Researcher: The target is a TonB family protein from Cellvibrionales.

Target sequence: MRKLVSCFSSLLMLFSYSVYAREFCEDEVPIKSVPPAYPRIESPVGHSGYVVIEFIIDYKGEVTSPKVVVAVSEPTGRFAEPFAEAAIAALNQWSYEPRQIACESSQKFVFELTE

Starting nanobody, numbered sequentially like the target: QVQLVESGGGLVQAGGSLRLSCAASGRPFGRRNIGWFRQAQGKEREFVATIVRRHGEQYYTNSVKGRFTISRDDATNTVYLQMNSLKPEDTAIYYCAAEGPRDGYTYGYNFSFDYWGQGTQVTVSS

Structure prediction before any mutation:
């Protein structure tokens, strides 16, 4: 009886914790992916940079709730938002293997000018 | 709601160092991503550094790499920006920012930081 009550309390703590926290995905690899398009913006110089997006892979393997957490543009910051827009547009076309529960993932998109 | 207060700004000579602090009140930072941004006079606000919850990874804009370090202390609910080898071009108002509600909205493509501090002035003289 006392051991069962203690185990039950520990189990309740674990279940409560799971309800409030989403796990990170492990070894996730997209089964469909497309690269972002380089933004078409007039500029006297080319820009490079990167975008990091956090998102949720749901049980169907679909990307949901994308959030930009980093957007960098050089030599100026002018392309940070255009890069972020392009990265989100690409990520929304991605898919992953279906899974039992949703998990959190992240993806870095690099924008380079090859000139 | 998370309320953010920056401190540690001031006037410093080129080559000097400053440490900015960002204290959260109301609610702890929790698992939020936290970033530093800056805005120089007459310019758009730009990303400086972020520390993400996924493995505590850190990202920096290229102009500050190797000179600035972002860190967080969850016990004191504070995020820091250590700024070394400061240059006049680092002169700006520095803002601390925190990620909005978890599982909440993504507001377009303007970074997912919804909570902003008032800013602290950093001035680097030559």
């Amino acid at each position: 009886m006392r051991k069962l009550v203690s185990c039950f309390s520990s189990l309740l703590m674990l279940f409560s914790y799971s309800v409030y926290a989403r796990e990170f995905c492990e070894d996730e690899v997209p089964i469909k992916s497309v690269p972002p398009a380089y933004p078409r913006i007039e500029s006297p110089v080319g820009h490079s940079g990167y975008v990091v997006i956090e998102f949720i892979i749901d049980y169907k393997g679909e990307v949901t709730s994308p959030k930009v957490v980093v957007a960098v543009s050089e030599p100026t910051g002018r392309f940070a938002e255009p890069f972020a827009e392009a990265a989100i547009a690409a990520l929304n076309q991605w898919s992953y293997e279906p899974r039992q529960i949703a998990c959190e993932s992240s993806q870095k998109f690099v924008f380079e000018l090859t000139e | 709601q998370v309320q953010l207060v920056e401190s540690g700004g001031g006037l410093v000579q080129a080559g000097g160092s400053l440490r900015l602090s960002c204290a959260a009140s109301g609610r702890p930072f929790g698992r939020r991503n936290i970033g530093w941004f800056r805005q120089a006079q007459g310019k758009e606000r730009e990303f400086v550094a972020t520390i993400v919850r996924r493995h505590g990874e850190q990202y920096y804009t290229n102009s500050v790499k190797g000179r600035f370090t972002i860190s967080r202390d969850d016990a004191t609910n504070t995020v820091y920006l250590q700024m070394n080898s400061l240059k006049p071009e680092d002169t700006a108002i520095y803002y601390c920012a925190a990620e909005g509600p978890r599982d909440g909205y993504t507001y377009g493509y303007n970074f997912s930081f919804d909570y902003w501090g008032q800013g602290t002035q950093v001035t680097v003289s030559s």

Modeller: All structures and outcomes here are computed predictions, not measurements.

Researcher: In the binder's CDR2, T50 grazes target V69 and V70, and Y59 packs against target Y50, V52 and V70. In CDR3, R102 forms a salt bridge with target E104. Is predicted binding lower or higher after T50N/Y59W/R102A?

Modeller: Much lower, with no reliable pose. A bulkier ring may fit the hydrophobic patch poorly, and alanine cannot form the salt bridge, but the substitutions can't be separated.

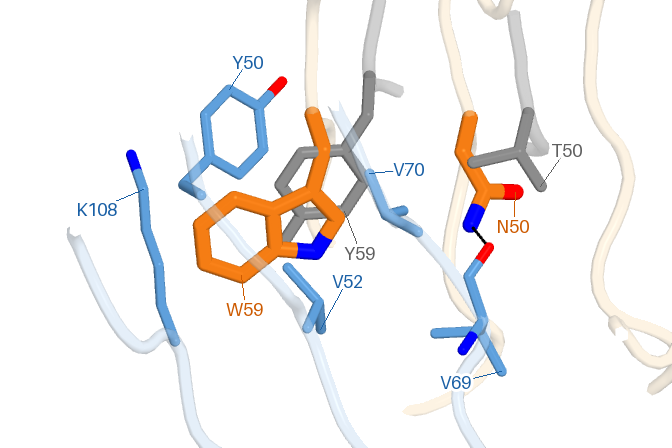
Y59W and T50N near target Y50, V52, V69 and V70, with old side chains gray, new ones orange and target residues blue. Here and below, any dashes link polar atoms that lie close in one sampled model; the description keeps to bonds found in a majority of the models.

Researcher: Would T50R/T106I bind better or worse than the template? Binder T50 sits by the target's valines, and T106 in CDR3 has no stable contact.

Modeller: Far worse, by prediction, and the binder finds no convincing placement. A long, charged arginine plausibly suits those valines badly, though T106I may contribute.

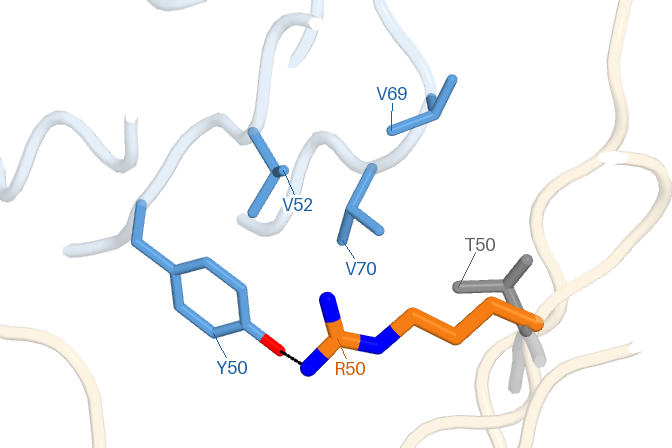
T50R near target Y50, V52, V69 and V70.

Researcher: Binder V52 in CDR2 brushes target E54 and V69, while Y59 covers the hydrophobic patch. What does V52I/Y59G do to affinity?

Modeller: It sharply reduces predicted affinity, leaving the pose uncertain. Glycine removes the whole ring from that patch, which seems more damaging than isoleucine's extra carbon.

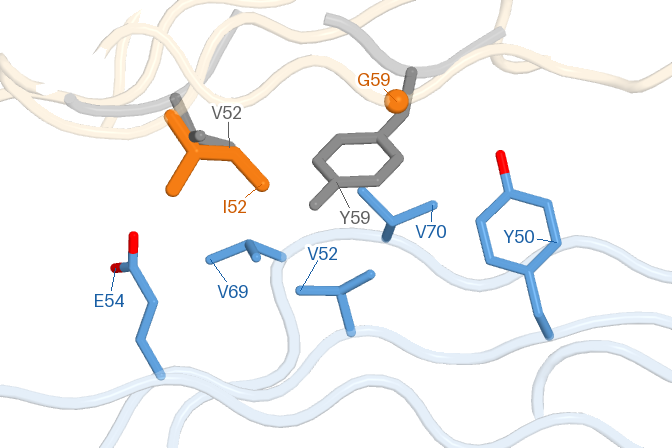
V52I and Y59G near target Y50, V52, E54, V69 and V70.

Researcher: In CDR3, E99 pairs with target K67 but lies near the like-charged E54, and Y109 grazes target E81. Imagine a version differing only by E99P/Y109G. How would it compare?

Modeller: Predicted affinity is lower, with no dependable pose. Proline gives up the salt bridge and restricts the backbone, so E99P is a plausible cause.

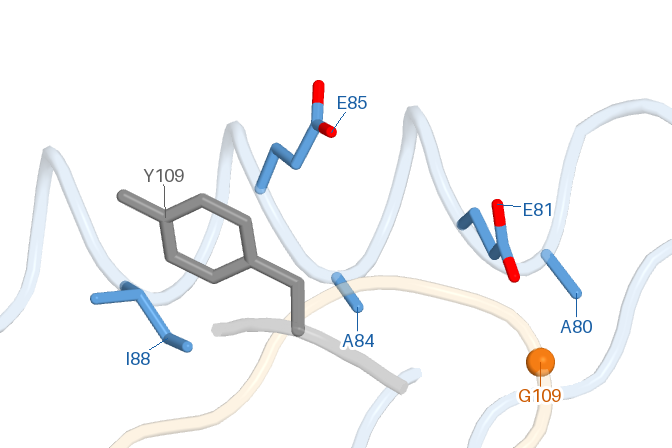
Y109G laid onto the earlier design's pose, near target E81, A84, E85 and I88.

Researcher: Is T50S/D103L/F113K expected to increase affinity? Binder T50 lightly touches target V69 and V70, and in CDR3, D103 has no lasting contact and F113 just reaches V69.

Modeller: No, a decrease is expected, and the placement is unreliable. Losing a methyl group and swapping a ring for a charge may both make a poorer partner for V69.

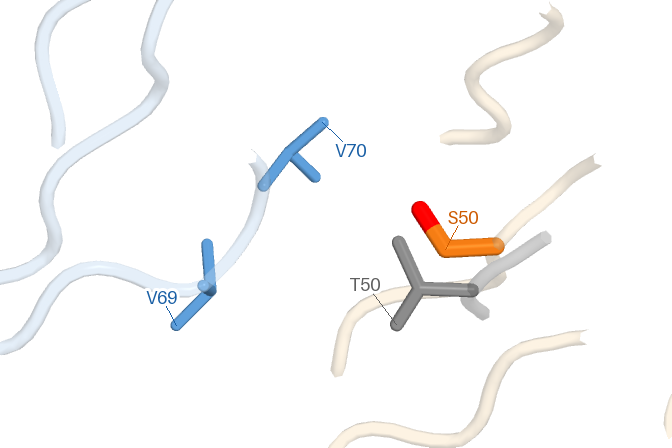
T50S near target V69 and V70.

Researcher: R31 in CDR1 hydrogen-bonds to the backbone of target R22. R53 in CDR2 packs on target F24 and forms salt bridges with E54 and E104, close to K67. Binder Y109 skims E81. Is binding lower or higher after R31T/R53G/Y109I?

Modeller: Predicted binding is far lower, without a trustworthy pose. Removing R53 from between two target carboxylates is my main suspect, though it isn't isolated.

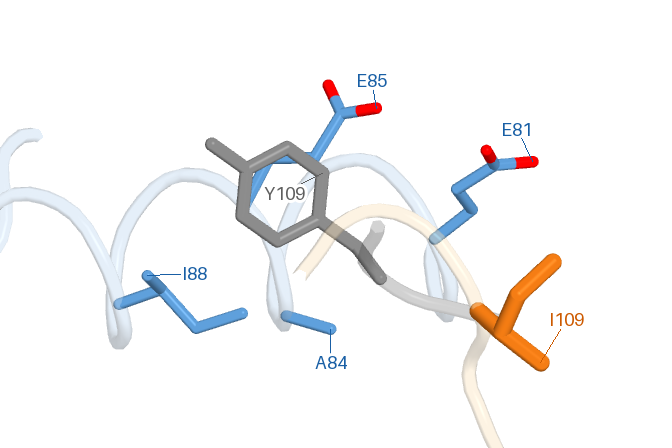
Y109I near target E81, A84, E85 and I88.

Researcher: Binder T106 makes no regular contact, and F113 only grazes target V69. Would T106W/F113Y bind better or worse?

Modeller: Better, in the prediction, so this becomes the template. Y113 packs against V69 and hydrogen-bonds to its backbone, while W106 has no stable contact. The added hydroxyl may anchor the ring at the target's strand, but I can't credit either substitution alone.

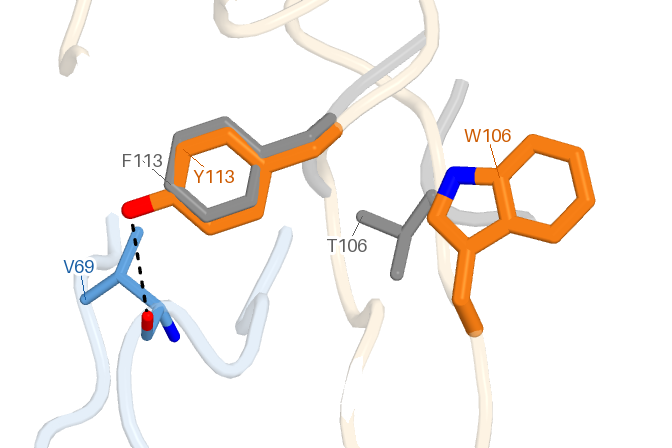
T106W and F113Y near target V69, with the old binder laid onto the new pose.

Researcher: In this template, binder Y109 rests on target A80. What does Y109G alone do to affinity?

Modeller: It leaves predicted affinity about the same, and the template stays. G109 loses the contact, and binder R102 no longer sits near the like-charged target K67. The ring appears dispensable, which points to E99P in the earlier pair.

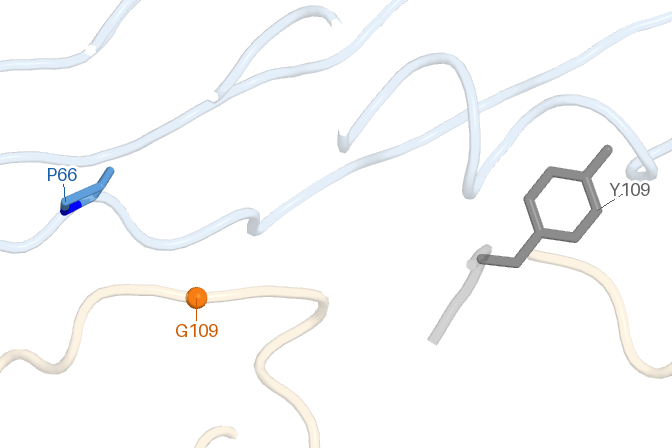
Y109G with target P66 drawn and the old binder laid onto the new pose.

Researcher: R54 in CDR2 forms a salt bridge with target E28 and hydrogen-bonds to the backbones of C25 and E104. In CDR3, R102 lies near target K67 and F111 packs on V68. How would a version with R54L/R102N/F111Y compare?

Modeller: Its predicted affinity is lower. L54 packs on target F24, S105 and S106, N102 is out of contact, and Y111 rests on A71. Binder R31 gains a salt bridge with E104, while R53 leaves F24. The new packing may not repay R54's lost polar bonds.

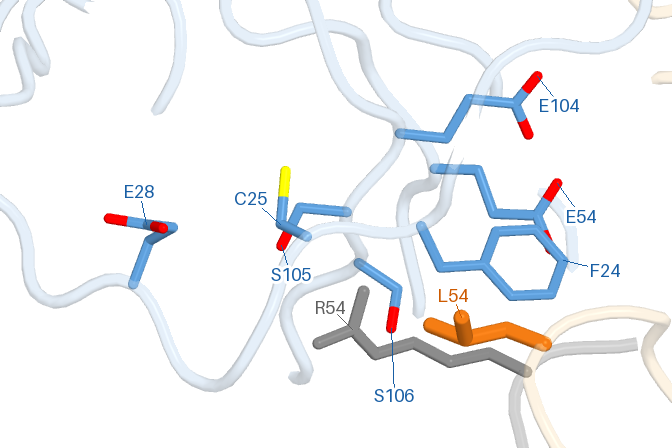
R54L near target F24, C25, E28, E104, S105 and S106.

Researcher: Is R53E/Y113D expected to increase affinity? Binder R53 bridges target E54 and E104 and touches F24, and Y113 holds V69.

Modeller: No, a decrease is expected. Neither new residue keeps a stable contact, the pose shifts, and binder R54 loses its salt bridge with target E28. Glutamate at 53 is probably repelled by the acids that arginine paired with, and aspartate cannot replace the ring's packing.

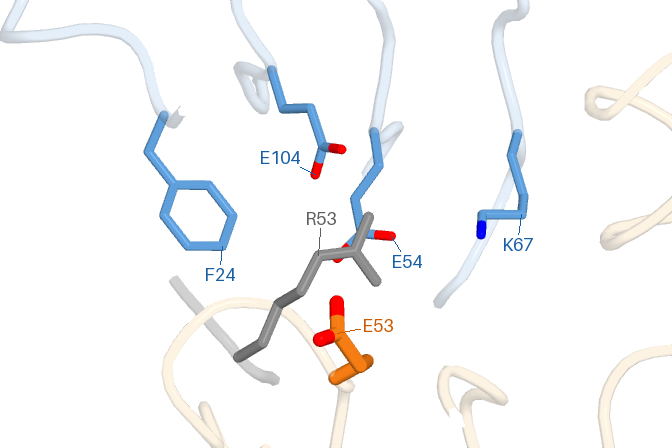
R53E near target F24, E54, K67 and E104.

Researcher: Binder R54 bonds to target C25, E28 and E104, Y107 in CDR3 brushes E81, and F111 sits on V68. Is binding lower or higher after R54L/Y107S/F111Y?

Modeller: Lower, as modelled. L54 again packs on target F24, S105 and S106, and S107 makes no lasting contact. Y111 packs on V70 and A71 and bonds to A71's backbone. Both variants with R54L/F111Y fall behind, implicating that pair without separating its members.

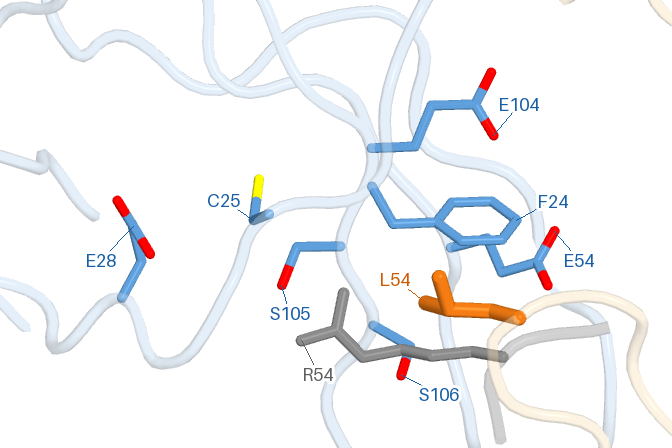
R54L beside target F24, C25, E28, E104, S105 and S106.

Researcher: Would R54K/Y105W/Y113S bind better or worse? Besides R54's polar bonds and Y113's hold on target V69, this affects Y105 in CDR3, which grazes target P66.

Modeller: Neither; predicted binding is about the same, so the template stays. The pose shifts. K54 packs on target F24 and bonds to S106, and W105 lies against helical E81, A84 and E85. Binder W106 reaches V68 and V69, and R31 pairs with E104, but S113 has no stable contact and S112 lets go of K67 and V68. Gains and losses may cancel.

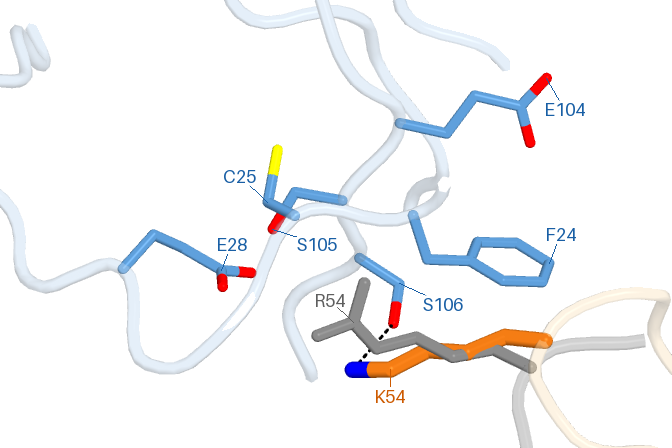
R54K near target F24, C25, E28, E104, S105 and S106.

Researcher: In CDR3, G104 has no regular contact, Y107 skims target E81, and S112 packs on K67 and hydrogen-bonds to the backbone of V68. What does G104T/Y107F/S112R do to affinity?

Modeller: It reduces predicted affinity. None of the new residues holds a contact, although binder R54 gains packing on target S105. Arginine may be too large and too positive beside K67, or threonine may constrain the loop.

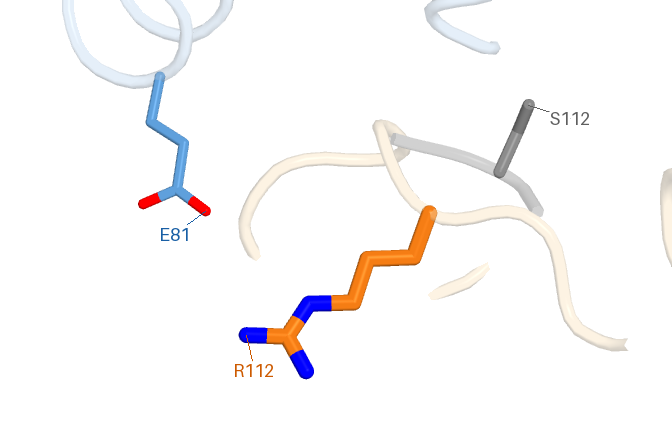
S112R with target E81 drawn and the old binder laid onto the new pose.

Researcher: N33 in CDR1 hydrogen-bonds to target E54, binder V52 just touches E54, and Y109 rests on A80. Imagine the template with N33F/V52L/Y109G. How would it compare?

Modeller: Predicted affinity is much higher, making this the template. F33 packs on target E54, K67 and V69, L52 packs on V69, and G109 makes no stable contact. The pose shifts: binder E57 bonds to target S106 and W106 reaches V68, while losses include R53's salt bridge with E54 and F47's packing on V72.

Y109G alone was neutral, so the gain probably comes from one or both of the others. Larger hydrophobic side chains can cover V69 and the nonpolar stems of E54 and K67, apparently outweighing the lost polar bonds.

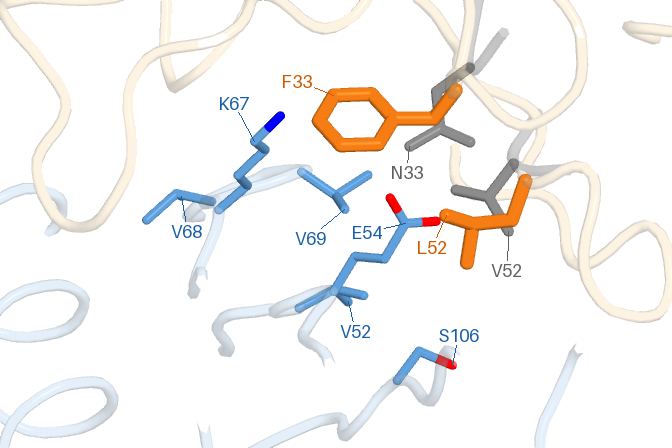
N33F and V52L near target V52, E54, K67, V68, V69 and S106.

Researcher: Binder R31 now packs on target R22 and E104 and bonds to R22's backbone. Is R31Y expected to increase affinity?

Modeller: Yes, an increase is expected, and it is carried forward. Y31 itself has no stable contact, and binder W106 leaves target E81. However, neighbouring R32 now packs on target E54, forms a salt bridge with it and bonds to its backbone. The benefit seems indirect, perhaps through CDR1 rearranging.

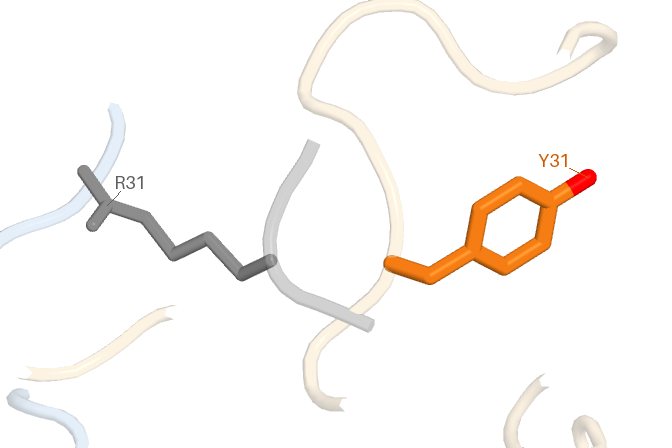
R31Y with the old binder laid onto the new pose and no target residue close enough to draw.

Researcher: Binder R53 packs on target F24 and pairs with E104, near the like-charged R22. Y59 covers target V52 and V70. Is binding lower or higher after R53Q/Y59L?

Modeller: Far lower in the prediction, with no credible pose. Glutamine lacks the charge, and leucine lacks the flat ring. Every variant changing either position falls behind, though always alongside other substitutions.

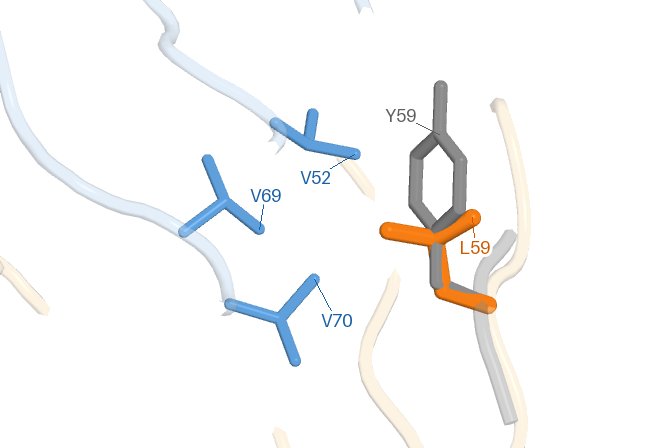
Y59L laid onto the earlier design's pose, near target V52, V69 and V70.

Researcher: Which design is best overall?

Modeller: The one carrying R31Y/N33F/V52L/T106W/Y109G/F113Y. It has a confidently modelled interface and is predicted to bind far better than the start.

Its sequence is: QVQLVESGGGLVQAGGSLRLSCAASGRPFGYRFIGWFRQAQGKEREFVATILRRHGEQYYTNSVKGRFTISRDDATNTVYLQMNSLKPEDTAIYYCAAEGPRDGYWYGGNFSYDYWGQGTQVTVSS

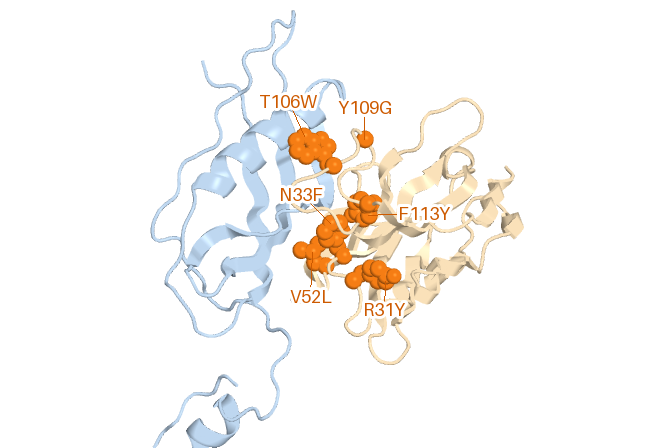
The whole final complex, with the target pale blue, the binder pale orange and side chains that differ from the start as orange spheres.

Researcher: What does this target want from a binder?

Modeller: The predictions favor hydrophobic and aromatic cover over target V52 and V68 to A71. Binder F33, T50, L52, F111 and Y113 surround V69, F47 and Y59 meet V70, and W106 spans V68 and the helix at A84 and E85. Small S112 and the Y113 hydroxyl suit the strand's exposed backbone.

Around that core, they favor matched charges: binder R32 with target E54, R53 with E104, R54 with E28, and E99 with K67. Positions 31 and 109 need no direct side-chain contact.

They disfavor variants that replace Y59, remove or reverse R53's charge, put proline at 99, or add charge at 50, 112 or 113, as well as those combining R54L and F111Y. These warnings come from grouped substitutions, so each position's share remains an inference.